Mutating a minibinder against an Rrf2 family transcriptional regulator

The target was an Rrf2 family transcriptional regulator from Candidatus Marinimicrobia.

Target sequence: MIQVTKAGEYGLRALAYLVNQGPGVKVSIAEISQARQIPEPYLRKLLKPLIQKGILVSIRGVAGGVMVGRPLEEITFLEVIEALEGPINLNTCLVHNETCQFIGDCGMHPVWIEAQEAMFKILGGKTLNALLDPH

Starting binder sequence: SRRRARRAAIRRFRARLRASEGMDLPEFRRLYRRFMRDAAPFEEDDDEELGELLIRFVRAYHARAAQ

Structure prediction before any mutation:
């Protein structure tokens, strides 16, 4: 089954909340946790790869929290999803060509390539501006 | 010492931010990436001045994108 995991779902919910607080706004972990009903320990785990990739920035100290680390138009859905889920592949033969004994004679391999490229084009063409609430 | 190195780095970061006035978005993006790379070794130190400076860099980046 092809679907976003719990980590992906909760990570996107947390990110959408933060994005809608505005550019340059620092938000505490506790506030995000309460607003999106994500336990704080799990939320910290979800945010870690987003911070490591520079999508979010962690601010330490008494009034600590997280901020969106780059302009929304510079952060793609693809990079967010890959940070939360790891590398995305529609089929195992797209990870390791040599692991499939039918490479070269497989009618499905080119179909998987085309589908994955189409998905990457869409997700790489959409930015976090899409998470902004309408007025 | 590590503390002395961090204080010297913070002084350099402040100077770079001040000198960034007038940079366009591509120029500031390069400065921002350099700052994030150079600040990374000190993040575990939980330094309050570095945290404040990080906020300033992030906000400056957002401001240039909005122009």
């Amino acid at each position: 089954m092809i679907q976003v995991t719990k980590a992906g779902e909760y990570g996107l919910r947390a990110l959408a909340y933060l994005v809608n607080q505005g550019p340059g706004v620092k938000v505490s972990i506790a506030e995000i946790s309460q607003a999106r009903q994500i336990p704080e320990p799990y939320l910290r785990k979800l945010l870690k790869p987003l911070i490591q990739k520079g999508i979010l920035v962690s601010i330490r100290g008494v009034a600590g929290g997280v901020m969106v680390g780059r302009p929304l138009e510079e952060i793609t859905f693809l990079e967010v999803i890959e940070a939360l889920e790891g590398p995305i592949n529609l089929n195992t033969c797209l990870v390791h060509n040599e692991t499939c004994q039918f490479i070269g004679d497989c009618g499905m391999h080119p179909v998987w390539i085309e589908a994955q490229e189409a998905m990457f084009k869409i997700l790489g063409g959409k930015t976090l501006n899409a998470l902004l609430d309408p007025h | 010492s590590r503390r002395r190195a961090r204080r010297a780095a913070i002084r350099r970061f402040r100077a770079r931010l001040r000198a960034s006035e007038g940079m366009d978005l591509p120029e500031f993006r390069r400065l921002y990436r350099r700052f994030m790379r150079d600040a990374a070794p000190f993040e575990e130190d939980d330094d309050e001045e570095l945290g404040e400076l990080l906020i300033r860099f992030v906000r400056a980046y957002h401001a240039r994108a909005a122009q």

All structures and binding outcomes described here were predicted by computer, and none was measured in an assay.

1. The binder bearing glycine 51 to serine was predicted to stick to the target better than the starting design. Gly51, in helix 3, had only grazed target Ile59, whereas serine formed a hydrogen bond to the backbone of target Arg60. Binder Asp46 stopped resting against that arginine, but the new bond apparently outweighed the loss. Ser51 was carried forward.

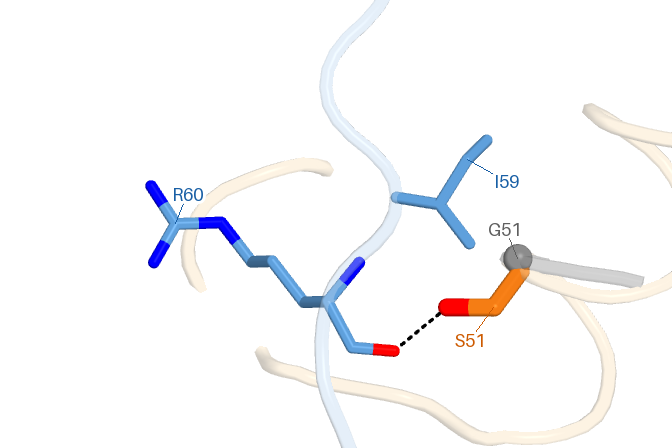
Glycine 51 to serine, with the old residue in gray, the new side chain in orange, and target Ile59 and Arg60 in blue. These views use one predicted model apiece and draw its polar contacts as dashes; the description keeps to bonds found in a majority of the models.

2. Given aspartate 24 to proline, expected binding was about the same as for the best design so far. Neither residue made lasting contact with the target from this loop position. Proline can stiffen a loop, but any such effect brought no evident benefit, and Asp24 stayed.

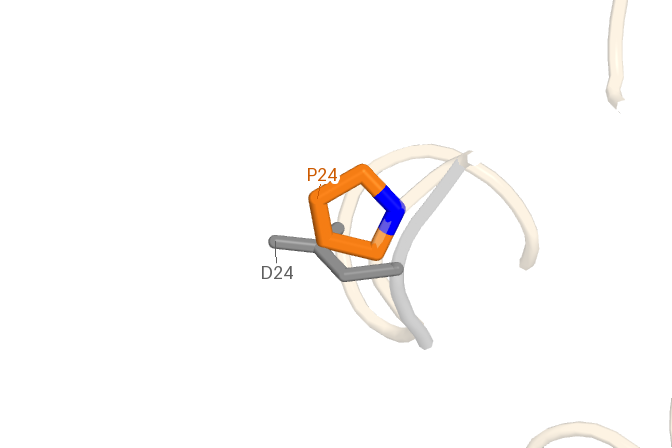
Aspartate 24 to proline, with no target residue near enough to draw.

3. Changing arginine 64 to valine was expected to leave the complex about as stable as before. Neither side chain engaged the target steadily from this helix 3 site. Elsewhere, binder Ser51 lost its bond to target Arg60 and binder His62 lost contact with target Arg70; the contacts did not explain why this cost so little. The mutation was not kept.

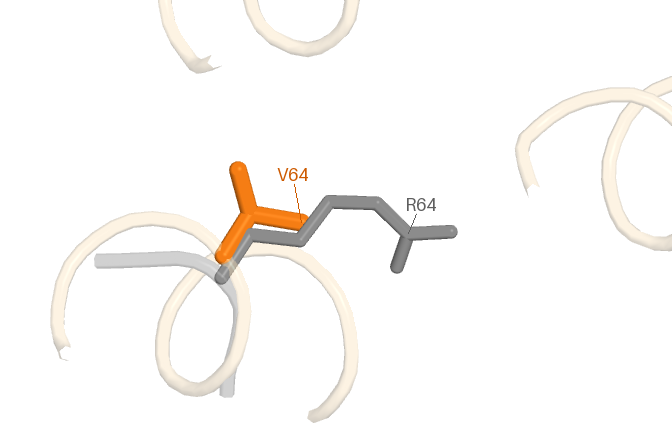
Arginine 64 to valine, with no target residue within drawing range.

4. Predicted binding strength for the leucine 54 to isoleucine variant was roughly level with the best design so far. In helix 3, leucine had lain against target Val57 and Ile59, while isoleucine reached only Ile59. Hydrophobic contact with Ile59 therefore seemed sufficient at this position. Leu54 was retained.

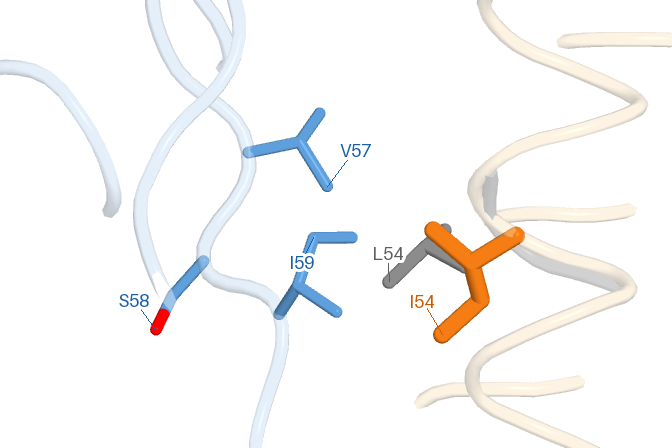
Leucine 54 to isoleucine, beside target Val57, Ser58 and Ile59.

5. With serine 51 changed to aspartate, the binder was computed to underperform the best design so far. Aspartate leaned on target Ile59 but lacked serine's bond to the Arg60 backbone, and binder Asp46 lost a hydrogen bond to the backbone of target Gly61. A carboxylate cannot donate a hydrogen bond as a hydroxyl can, and its charge was probably unwelcome beside a hydrophobic side chain. Ser51 stayed.

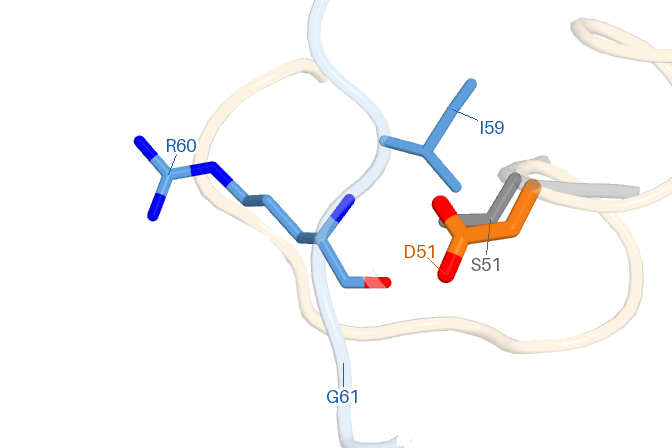
Serine 51 to aspartate, with target Ile59, Arg60 and Gly61.

6. Grafting aspartate 47 to serine onto the best design so far left its modelled grip essentially unchanged. This loop position had no persistent target partner before or after. Binder His62 slipped away from target Arg70 without apparent penalty, suggesting that this contact mattered little. Asp47 was kept.

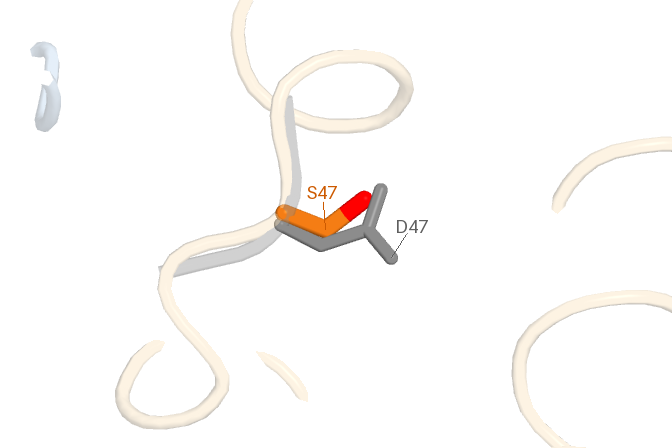
Aspartate 47 to serine, with no target residue close enough to show.

7. The binder bearing serine 51 to isoleucine was predicted to stick far worse than the best design so far. It could not be placed reliably on the target, so its contacts were unknown. Isoleucine is bulky and has no hydroxyl, and it plausibly crowded the spot where serine had bonded to the backbone of target Arg60. The variant was dropped.

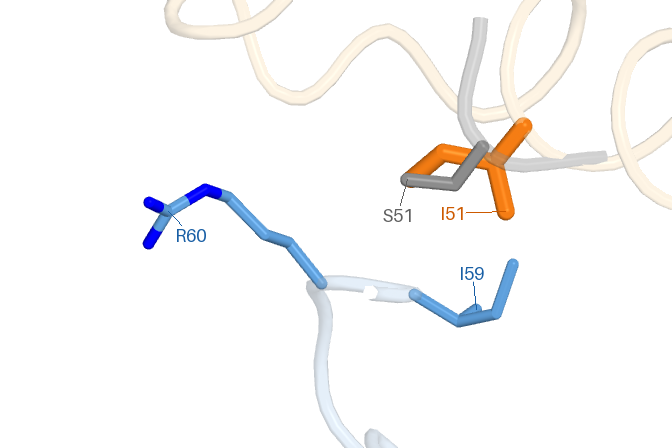
Serine 51 to isoleucine, next to target Ile59 and Arg60.

8. Given alanine 9 to methionine, expected binding improved over the best design so far. Neither residue, in helix 1, touched the target consistently. Binder Asp46 lost its bond to target Gly61, and binder Leu54 lost contact with target Val57, so the contacts did not account for the gain. An indirect effect on how the binder's helices fitted together was one possibility. Met9 was carried forward alongside Ser51.

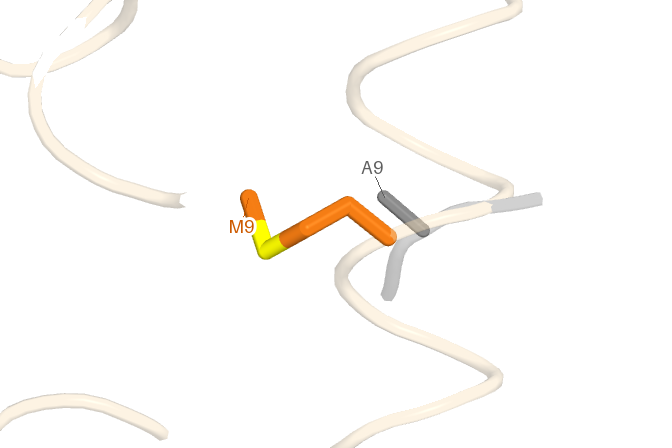
Alanine 9 to methionine, with no target residue near enough to appear.

9. Changing alanine 65 to glutamate was expected to weaken the complex greatly. Like alanine, glutamate rested against target Pro71 from helix 3, but it also brought a negative charge close to target Glu73 and Glu74. Repulsion was the likely cause of the decline. Contacts of binder Met36 with target Val57 and of binder His62 with target Arg70 also disappeared. Ala65 stayed.

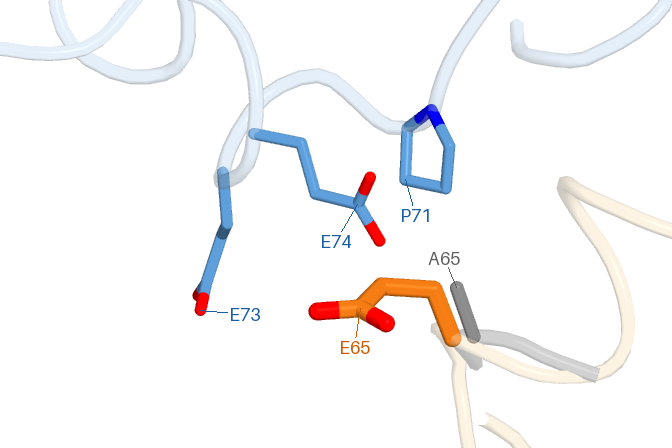
Alanine 65 to glutamate, with target Pro71, Glu73 and Glu74.

10. Predicted binding strength for the valine 58 to alanine variant was far lower than for the best design so far. Valine, in helix 3, had nestled against target Val57 and Met67; alanine merely brushed those residues, along with Val68 and Gly69. Binder Leu54 and Ile55 also lost contact with target Ile59 and Lys26, respectively. The smaller side chain probably left a hydrophobic space underfilled and unsettled its neighbors. Val58 was retained.

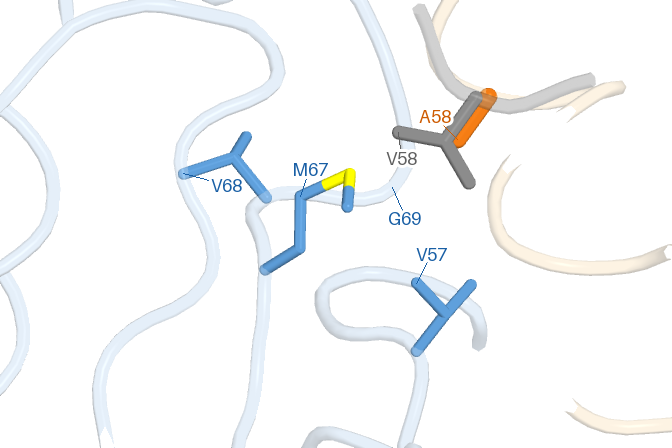
Valine 58 to alanine, facing target Val57, Met67, Val68 and Gly69.

11. With valine 58 changed to methionine, the binder was computed to fall far short of the best design so far. No trustworthy bound arrangement emerged to compare with valine's fit against target Val57 and Met67. Methionine is hydrophobic too, but longer and unbranched, which suggested that size and shape mattered here. The mutation was discarded.

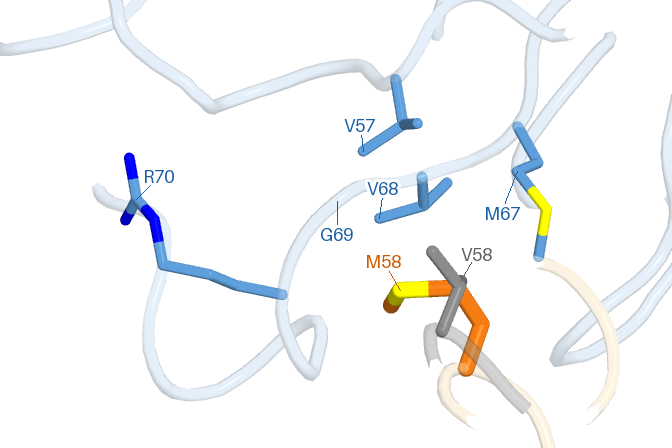
Valine 58 to methionine, with target Val57, Met67, Val68, Gly69 and Arg70.

12. Introducing glutamate 44 to threonine into the best design so far left its modelled grip much the same. Both loop residues only skimmed target Arg60, so the negative charge had probably contributed little. Binder His62 again lost contact with target Arg70 at no clear cost. Glu44 stayed.

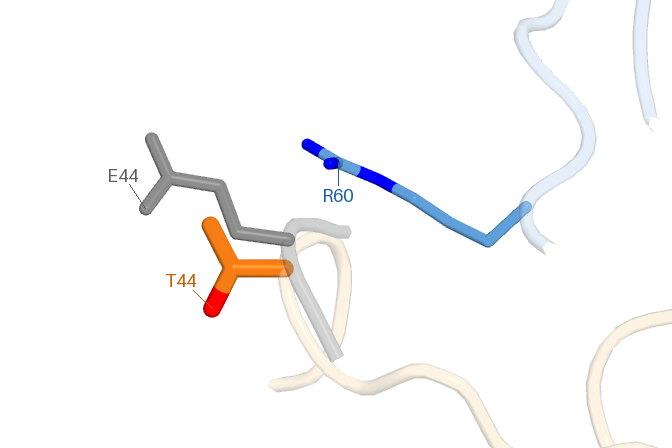
Glutamate 44 to threonine, near target Arg60.

13. The binder bearing glutamate 43 to arginine was predicted to stick about as well as the best design so far. Glu43, in a loop, had used its backbone to hydrogen-bond with target Arg60, while arginine bonded instead to the backbone of target Ser58. The exchange may have been roughly even, despite the reversed charge. Glu43 was kept.

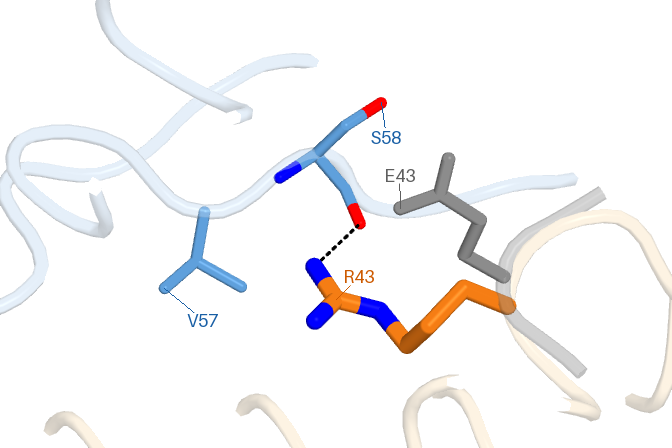
Glutamate 43 to arginine, with target Val57 and Ser58.

14. Given serine 51 to threonine, expected binding was diminished. Threonine kept a hydroxyl but lost the bond to the backbone of target Arg60, making only faint contact with that residue and Ile59. Binder Leu54 regained target Val57, while binder Ile55 and His62 lost target Lys26 and Arg70, respectively. The added methyl group may have kept the hydroxyl from lining up in a tight space. Ser51 remained.

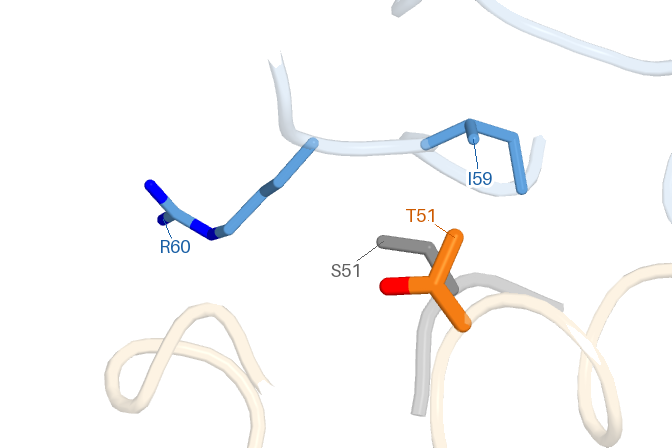
Serine 51 to threonine, beside target Ile59 and Arg60.

15. Changing glutamate 44 to aspartate was expected to leave the strength of the complex about unchanged. The shorter side chain formed a salt bridge with target Arg60, which glutamate had scarcely reached. Salt bridges on loops often gain little because water competes for both charges, and that may have applied here. The mutation was not adopted.

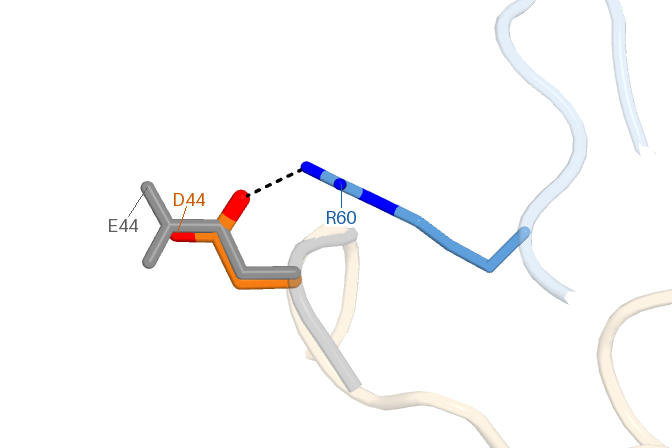
Glutamate 44 to aspartate, with target Arg60.

16. Predicted binding strength for the valine 58 to phenylalanine variant was far below that of the best design so far. Its position on the target could not be established with confidence. The aromatic ring was probably too large for the space valine had filled against target Val57 and Met67. Val58 stayed.

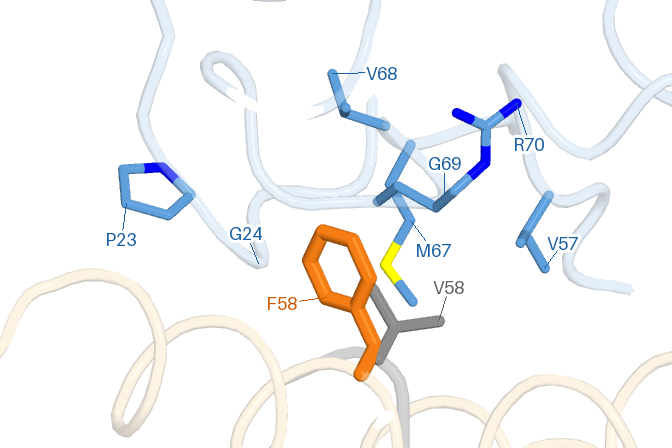
Valine 58 to phenylalanine, among target Pro23, Gly24, Val57 and Met67 through Arg70.

The best design overall combined glycine 51 to serine with alanine 9 to methionine. It was predicted to bind far better than the starting design, and its interface was modelled with confidence.

Final binder sequence: SRRRARRAMIRRFRARLRASEGMDLPEFRRLYRRFMRDAAPFEEDDDEELSELLIRFVRAYHARAAQ

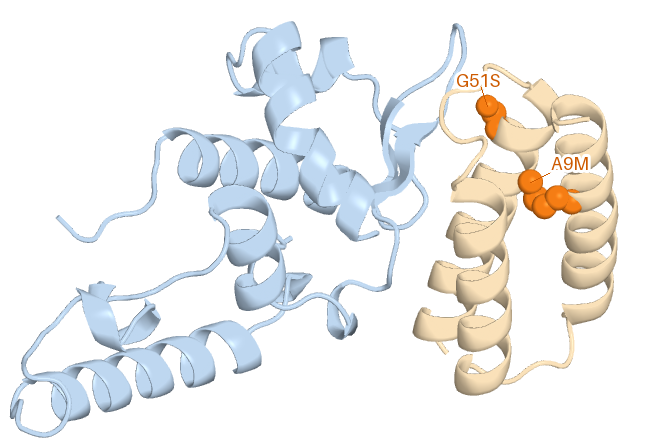
The whole final complex, with the target in pale blue, the binder in pale orange, and the binder's Met9 and Ser51 side chains as orange spheres.

The predictions favored an interface carried mainly by binder helix 3, with hydrophobic Leu54, Ile55 and Val58 covering the target patch of Val57, Ile59 and Met67. Farther along that helix, Arg59 bonded to the target backbone at Gly24, His62 did so at Pro23 and Val68, and Tyr61 lay against target Arg70 and Pro71 while bonding to Glu74. From binder helix 2, Arg29 formed a salt bridge with target Glu74, Tyr32 bonded to the backbone of target Gly69, and Met36 met target Val57. The backbone of binder Glu43 added a bond to target Arg60. Many of these positions were never mutated, so their preferences remained untested.

Among the binder positions that were varied, the predictions favored a small hydrogen-bonding serine at 51, a compact hydrophobic valine at 58, and alanine over glutamate at 65, beside the target's acidic residues. They also favored methionine at 9, for reasons the contacts did not reveal. They argued against charged or branched replacements at 51, smaller or larger side chains at 58, and negative charge at 65. Position 54 accepted leucine or isoleucine, while the mutations at 64 and in the loops offered no predicted gain, even when one added a salt bridge.